Antibody variants against a homeodomain phBC6A51-type protein

The target was a homeodomain phBC6A51-type domain-containing protein from Archaea.

Target sequence: MEPKDEVNKVEEWIEENPLARVLLEKSGLDKGVLKTLLLYYWSEDVTFEGLAQRLDLKKPGAWKRWRKGLDTIIQSFYTIELAVYSGILDAETAKLLAEDLQDYVELTEEEGDLEAIRDRLEKRMVELKGQGF

Starting antibody Fv, numbered sequentially along each chain: VH: EVKLQQSGAELVKPGASVKLSCTASGFDLGRGSLHWVKQRPGQGLEWIGRIDLIFLITKYDPKFQGKATITVDMYSNIAYLRLTSLTSEDTAVYYCGRNLPRFKRFLWGAGTTVTVSS VL: DIELTQSPSSVPVTLGESVSISCRSSTSLLSSSGNNILYWFLQRPGQSPQLLIYYGTDRPSGVSDRFSGSGSGTDFTLRISRVEAGDFGVYYCLQDYSAPSTFGSGTKLEIK

Modelled complex:
Amino acid sequence: MEPKDEVNKVEEWIEENPLARVLLEKSGLDKGVLKTLLLYYWSEDVTFEGLAQRLDLKKPGAWKRWRKGLDTIIQSFYTIELAVYSGILDAETAKLLAEDLQDYVELTEEEGDLEAIRDRLEKRMVELKGQGF
Amino acid sequence: EVKLQQSGAELVKPGASVKLSCTASGFDLGRGSLHWVKQRPGQGLEWIGRIDLIFLITKYDPKFQGKATITVDMYSNIAYLRLTSLTSEDTAVYYCGRNLPRFKRFLWGAGTTVTVSS
Amino acid sequence: DIELTQSPSSVPVTLGESVSISCRSSTSLLSSSGNNILYWFLQRPGQSPQLLIYYGTDRPSGVSDRFSGSGSGTDFTLRISRVEAGDFGVYYCLQDYSAPSTFGSGTKLEIK
């Protein structure tokens, strides 16, 4: 796949996926960092030099953007583990989060009733937004 | 062009330590898992351990706990295997392998021969 | 630890024949995602391992269609059709379903 087509595919996924946009808004990632991660992880055999070319950056700049995005994901994971271990998140809340993660896994692997899974996740987010969260 | 390039042969004395390297070329070590495998002369393949390249979590076969240490320098694209307290049982060829599940690839290096001789 | 039992330990084969190699796991290798976390490799004399089959059944691009993997759960088979000179060596299965990951003891394919 040509590098331009890879960039277009990533941009299309972000712009045309309402679930992705809501998750991005609520996350610690910005659009540029998300784009960087998707270009890296969706492409077979991408180097940081190749990533830099796709982003119109130098290698150190592409590395830093990628590192920032990955660190945000890793820190978020450990923050949740700490919250569960400490009891800030109780067992029922932790179970709900695990069920949500399973729903996302099934979406990415195209398993189960994908339309129902997507609807369930989106409804949950709309309800939270409507309550002022 | 996509390959894992392993360091050259090592001749070492019992009780010493050695650090083997595995360099990614044509791709960077930022995804999947990186495995180390031992093969003694005339024997089968023996799994040492792996490092997950997202969380940098290592897992080892209990037989290698305390013997082997797996690390990665992500910017330089080099994975390492450190072996300590070498004995004749450590004389083997050591392979690195990268598993990339998203694309169903499992790539191996050519191996590094370690000879422990008094 | 998950034990992989390969059989036979060696098999003499005439060029052009077909052969099947078995790998049996002490526990199911079928993940919650529906993938069997088992791999088949060929190691030719003096060479590193080479991937033949991913997740029990999936043949990567660049691997001859003479190789096919089948099975699920605990029983897996690698079939080699129309054996060629380059197919001789030792075949290993590897599970990465649960650490420590383990190899089978290998099946040596020999010229008859």

All structures and binding outcomes here were computed, not measured.

Variant 1. Aspartate in place of heavy-chain Phe27, with valine in place of heavy-chain Phe55, was predicted to fall far behind the template (the best design so far). Phe27 had grazed target Asp45, Val46 and Thr47, while Phe55 had rested on target Ile74 and Phe77. No reliable binding geometry emerged. Charge repulsion at 27 or lost hydrophobic contact at 55 could have been responsible.

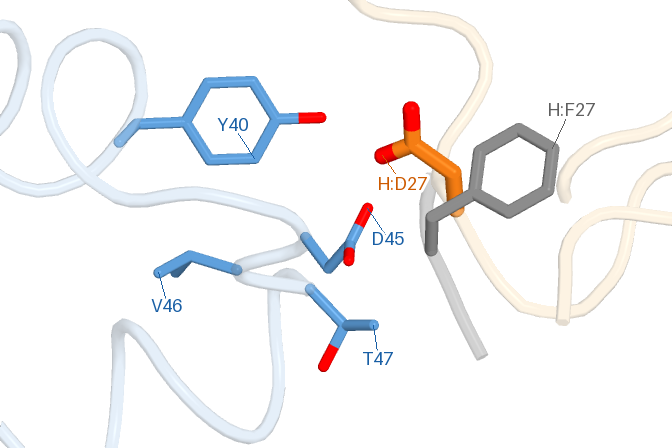
Aspartate in place of heavy-chain Phe27, with the old side chain gray, the new one orange and target Tyr40, Asp45, Val46 and Thr47 blue. Each close-up shows one of several predicted models, with close polar atoms joined by dashes; only those that persist from model to model count as bonds in the text.

Variant 2. Carrying asparagine in place of heavy-chain Gly26 and alanine in place of light-chain Ser33, the modelled complex appeared about as stable as the template's. Position 26 still only brushed target Asp45 and Thr47. Hydrogen bonds from Ser33 to target Glu109 and from the heavy-chain Asp28 backbone to target Tyr40 disappeared, suggesting that neither was essential.

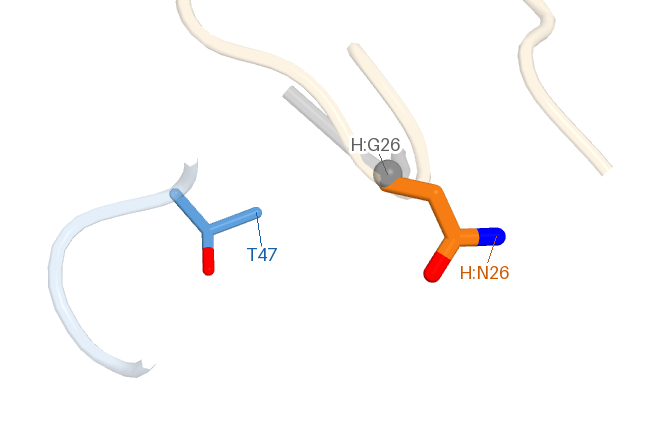
Asparagine in place of heavy-chain Gly26, beside target Thr47.

Variant 3. Alanine in place of heavy-chain Ile57 was expected to leave binding essentially unchanged. Isoleucine had only skimmed target Tyr78, so trimming it probably sacrificed little.

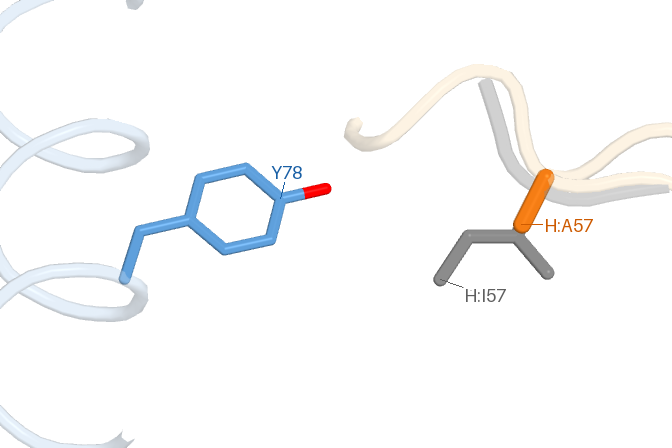
Alanine in place of heavy-chain Ile57, with target Tyr78.

Variant 4. With lysine in place of heavy-chain Phe27, methionine in place of heavy-chain Arg102 and asparagine in place of light-chain Ser33, the antibody became a far weaker predicted binder. Lys27 gained a hydrogen bond to the target Glu44 backbone, but Met102 lost arginine's bond to the target Tyr41 backbone and its packing on target Trp42. Asn33 made no lasting contact, and heavy-chain Val2 left target Asp45. No single swap could be blamed.

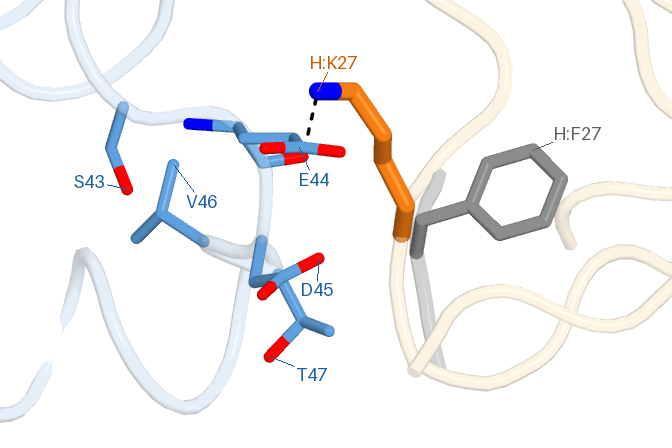
Lysine in place of heavy-chain Phe27, beside target Ser43 through Thr47.

Variant 5. Glutamine in place of heavy-chain Arg31, with isoleucine in place of light-chain Ser33, gave tighter predicted binding. Glutamine kept arginine's hydrogen bonds to the backbone of target Tyr40 and Ser43 and still lay against Tyr41, though no longer against Tyr40. A positive charge was apparently unnecessary there. Ile33 packed against target Glu109 instead of hydrogen-bonding to it. Either swap could have supplied the gain, and both entered the template.

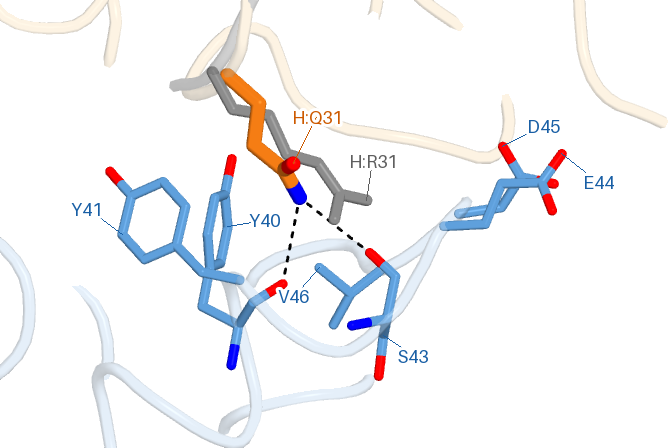
Glutamine in place of heavy-chain Arg31, with target Tyr40, Tyr41 and Ser43 through Val46.

Variant 6. If tested, isoleucine in place of heavy-chain Phe103 was expected to trail the template by a wide margin. The ring had covered target Trp42, Ser43 and Glu44, whereas isoleucine reached only Glu44. Heavy-chain Gln31 also lost its bond to target Ser43, and heavy-chain Val2 its contact with target Asp45. A branched side chain seemed a poor substitute for a broad, flat ring.

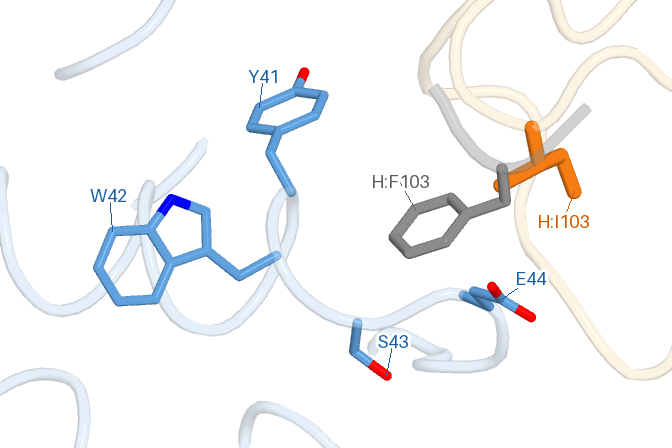
Isoleucine in place of heavy-chain Phe103, with target Tyr41 through Glu44.

Variant 7. Carrying tyrosine in place of heavy-chain Phe27, the modelled complex appeared less stable than the template's. Tyrosine kept the contact with target Asp45 and added Glu44, and heavy-chain Met74 reached target Trp63, but heavy-chain Val2 lost Asp45. The added hydroxyl may have unsettled local packing, although the contacts gave no clear explanation.

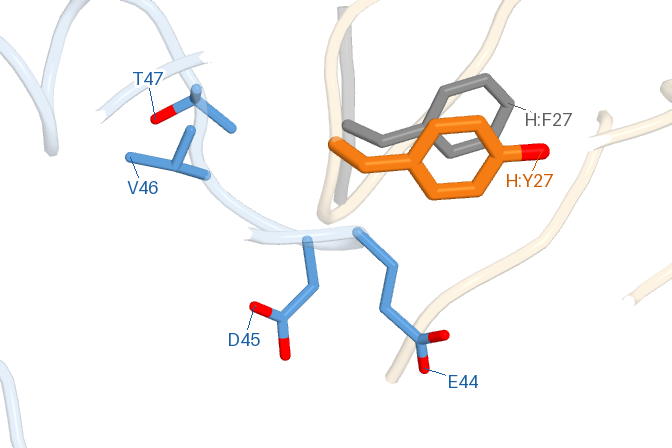
Tyrosine in place of heavy-chain Phe27, beside target Glu44 through Thr47.

Variant 8. Glutamate in place of heavy-chain Gln31 was predicted to weaken binding. It still lay against target Tyr41 but lost the hydrogen bonds to the Tyr40 and Ser43 backbone, probably because a carboxylate, unlike glutamine or arginine, cannot donate to carbonyl oxygens. Heavy-chain Gly30 also lost its bond to target Tyr40, and new contacts from heavy-chain Arg102 did not compensate.

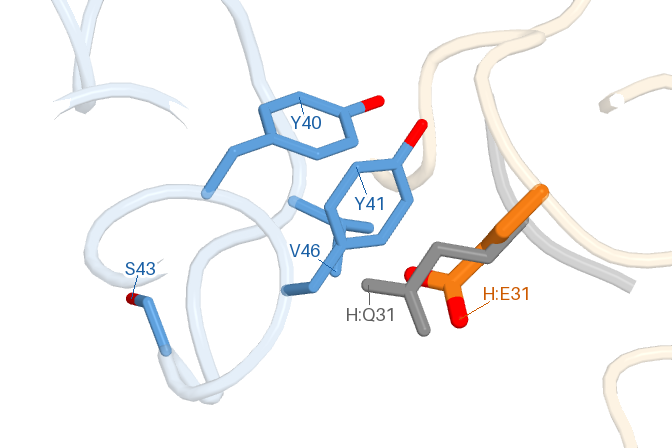
Glutamate in place of heavy-chain Gln31, with target Tyr40, Tyr41, Ser43 and Val46.

Variant 9. Once methionine was introduced in place of heavy-chain Arg105, the antibody became a weaker predicted binder. Arginine had leaned on target Glu44 and formed a salt bridge with it, while methionine found no stable partner. Heavy-chain Val2 and Phe27 also came away from target Asp45. The polar pairing may have helped to seat this acidic target loop.

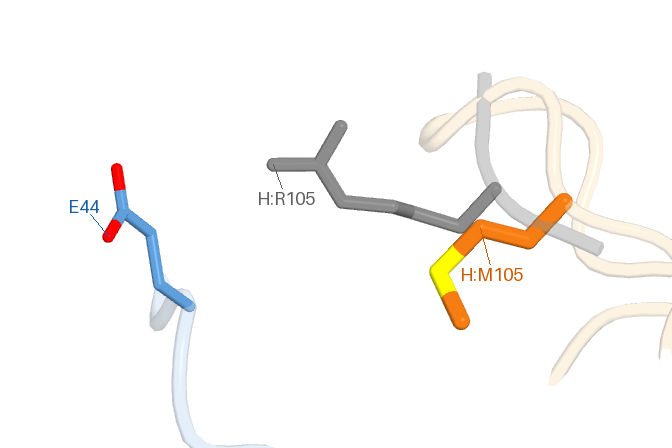
Methionine in place of heavy-chain Arg105, with target Glu44.

Variant 10. With methionine in place of heavy-chain Phe103, the antibody was modelled as binding far more loosely. Like isoleucine, methionine retained target Glu44 but lost Trp42 and Ser43. The heavy-chain Arg105 salt bridge also broke, as did hydrogen bonds from heavy-chain Asp28 and Gln31 to target Val46 and Ser43, respectively. Hydrophobicity alone seemed insufficient here.

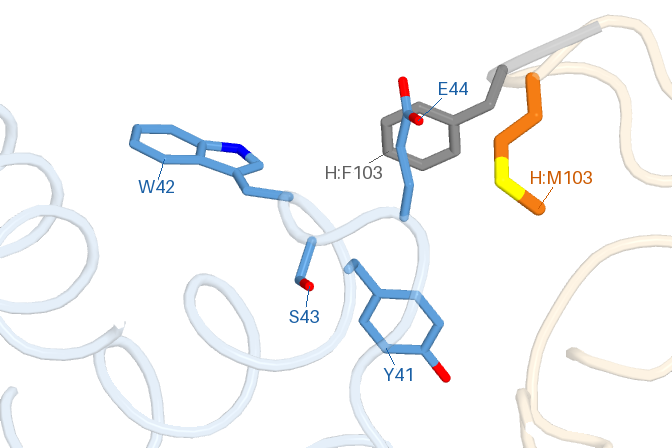
Methionine in place of heavy-chain Phe103, with target Tyr41 through Glu44.

Variant 11. Lysine in place of heavy-chain Arg105 was expected to come out roughly level with the template. It preserved the salt bridge to target Glu44 without arginine's packing, and heavy-chain Met74 slipped off target Trp66. The polar pairing seemed to matter more than the side chain's shape.

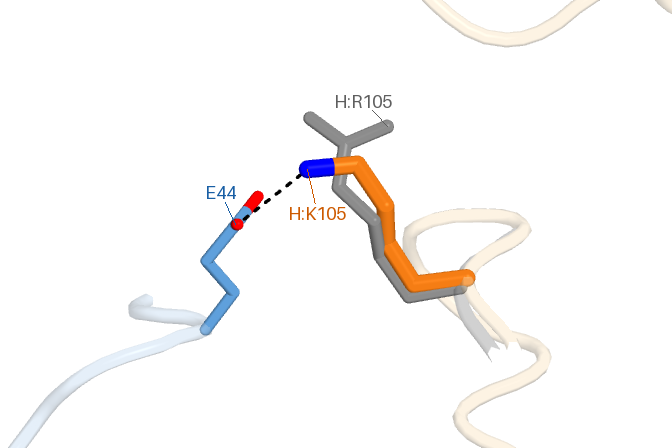
Lysine in place of heavy-chain Arg105, with target Glu44.

Variant 12. Carrying phenylalanine in place of heavy-chain Ile54, the modelled complex appeared about as stable as the template's. The ring kept target Tyr41 and Leu70 and extended to Ile73 and Ile74, but heavy-chain Gln31 lost its bond to target Ser43. These effects may have cancelled.

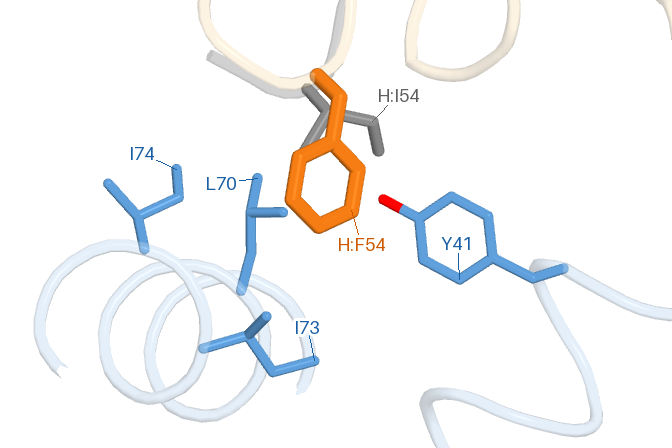
Phenylalanine in place of heavy-chain Ile54, with target Tyr41, Leu70, Ile73 and Ile74.

Variant 13. Three heavy-chain swaps, aspartate in place of Gly30, lysine in place of Gln31 and isoleucine in place of Arg105, were predicted to weaken binding greatly. The original residues had hydrogen-bonded to target Tyr40, Tyr41 and Ser43 and paired with Glu44. The variant had no dependable docked structure, leaving the cause open, although isoleucine could not have supplied the salt bridge.

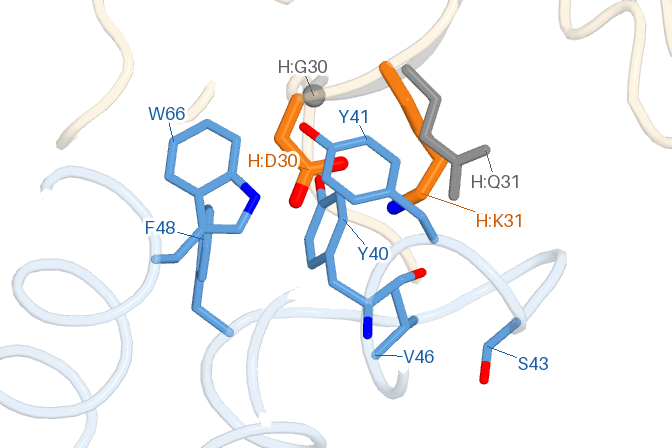
Lysine in place of heavy-chain Gln31 and aspartate in place of heavy-chain Gly30, laid onto the template's pose, with target Tyr40, Tyr41, Ser43, Val46, Phe48 and Trp66.

Variant 14. Once serine was introduced in place of heavy-chain Asp28, the antibody became a tighter predicted binder. Aspartate had hydrogen-bonded to the target Phe48 backbone but sat near the like charge of target Glu49. Serine kept that bond and added one to the Val46 backbone, while giving up a backbone bond to Tyr40 and packing on Thr47. Relief of repulsion was a plausible reason for the gain, and the swap joined the template.

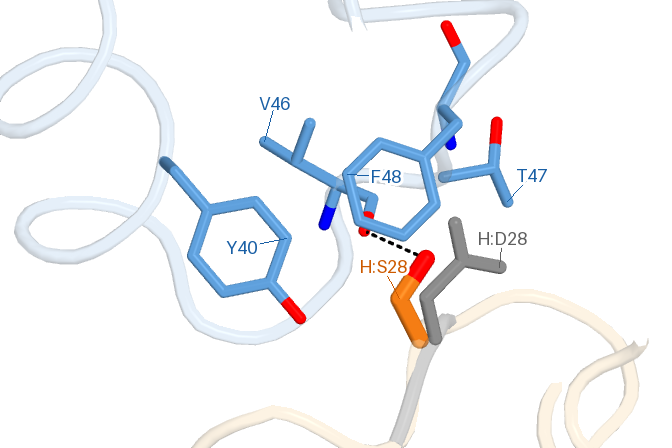
Serine in place of heavy-chain Asp28, with target Tyr40, Val46, Thr47 and Phe48.

Variant 15. Isoleucine in place of heavy-chain Leu34, histidine in place of heavy-chain Arg105 and lysine in place of light-chain Asn35 together gave tighter predicted binding. Histidine exchanged the salt bridge to target Glu44 for a hydrogen bond, and heavy-chain Arg98 gained a salt bridge to target Asp45. Position 34 remained without steady target contact, while Lys35 newly brushed target Glu109. The credit could not be divided, and all three swaps entered the template.

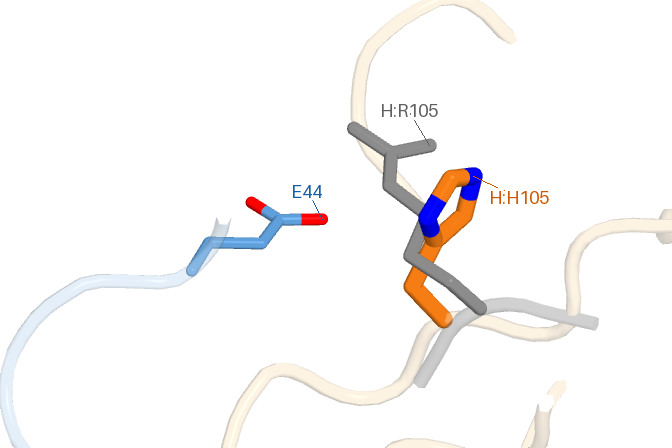
Histidine in place of heavy-chain Arg105, with target Glu44.

Variant 16. Three heavy-chain swaps, tyrosine in place of Gly30, methionine in place of Ile54 and tyrosine in place of Phe103, were expected to finish far behind the template. Tyr30 packed on target Tyr40, Phe48 and Trp66 but lost glycine's backbone bond to Tyr40, and heavy-chain Met74 left Trp66. Met54 preserved isoleucine's contacts, while Tyr103 kept phenylalanine's and added hydrogen bonds to the target Trp42 and Ser43 backbone. Crowding at 30 was possible, but the contacts did not settle the cause.

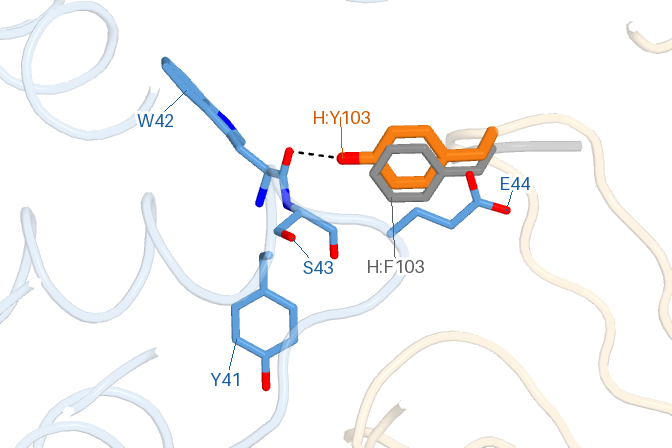
Tyrosine in place of heavy-chain Phe103, with target Tyr41 through Glu44.

The best design was variant 15, predicted with a confident interface and far stronger binding than the start. It carried heavy-chain Ser28, Gln31, Ile34 and His105, and light-chain Ile33 and Lys35.

Final sequence: VH: EVKLQQSGAELVKPGASVKLSCTASGFSLGQGSIHWVKQRPGQGLEWIGRIDLIFLITKYDPKFQGKATITVDMYSNIAYLRLTSLTSEDTAVYYCGRNLPRFKHFLWGAGTTVTVSS VL: DIELTQSPSSVPVTLGESVSISCRSSTSLLSSIGKNILYWFLQRPGQSPQLLIYYGTDRPSGVSDRFSGSGSGTDFTLRISRVEAGDFGVYYCLQDYSAPSTFGSGTKLEIK

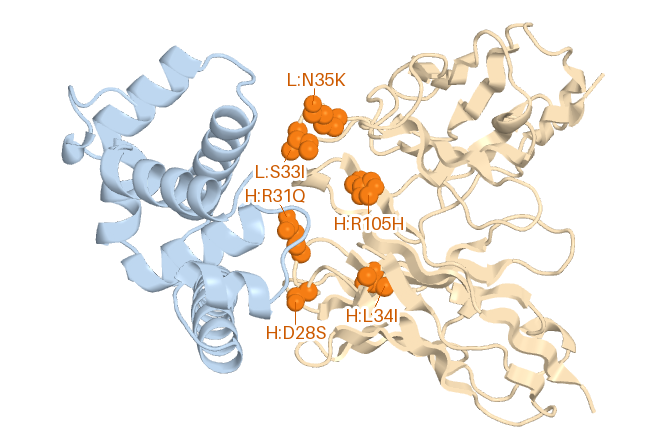
The whole final complex, with the target pale blue, the antibody pale orange and side chains differing from the start as orange spheres.

The predictions favored a heavy chain fitted closely to target Tyr40 through Phe48. On that chain, they favored phenylalanine at 103 across target Trp42 to Glu44, a positive or hydrogen-bonding partner for target Glu44 at 105, neutral serine at 28 and glutamine over glutamate at 31. Heavy-chain Gly30 and Arg102 supplied hydrogen bonds around target Tyr41, though neither was changed alone. Hydrophobic heavy-chain residues at 54, 55, 74 and 75 covered the target's helical surface, including Trp63, Trp66, Leu70, Ile74 and Phe77, while light-chain Ile33 ended up against target Val105. The predictions argued against heavy-chain acids at 28 or 31, isoleucine or methionine at 103, methionine at 105 and tyrosine at 27.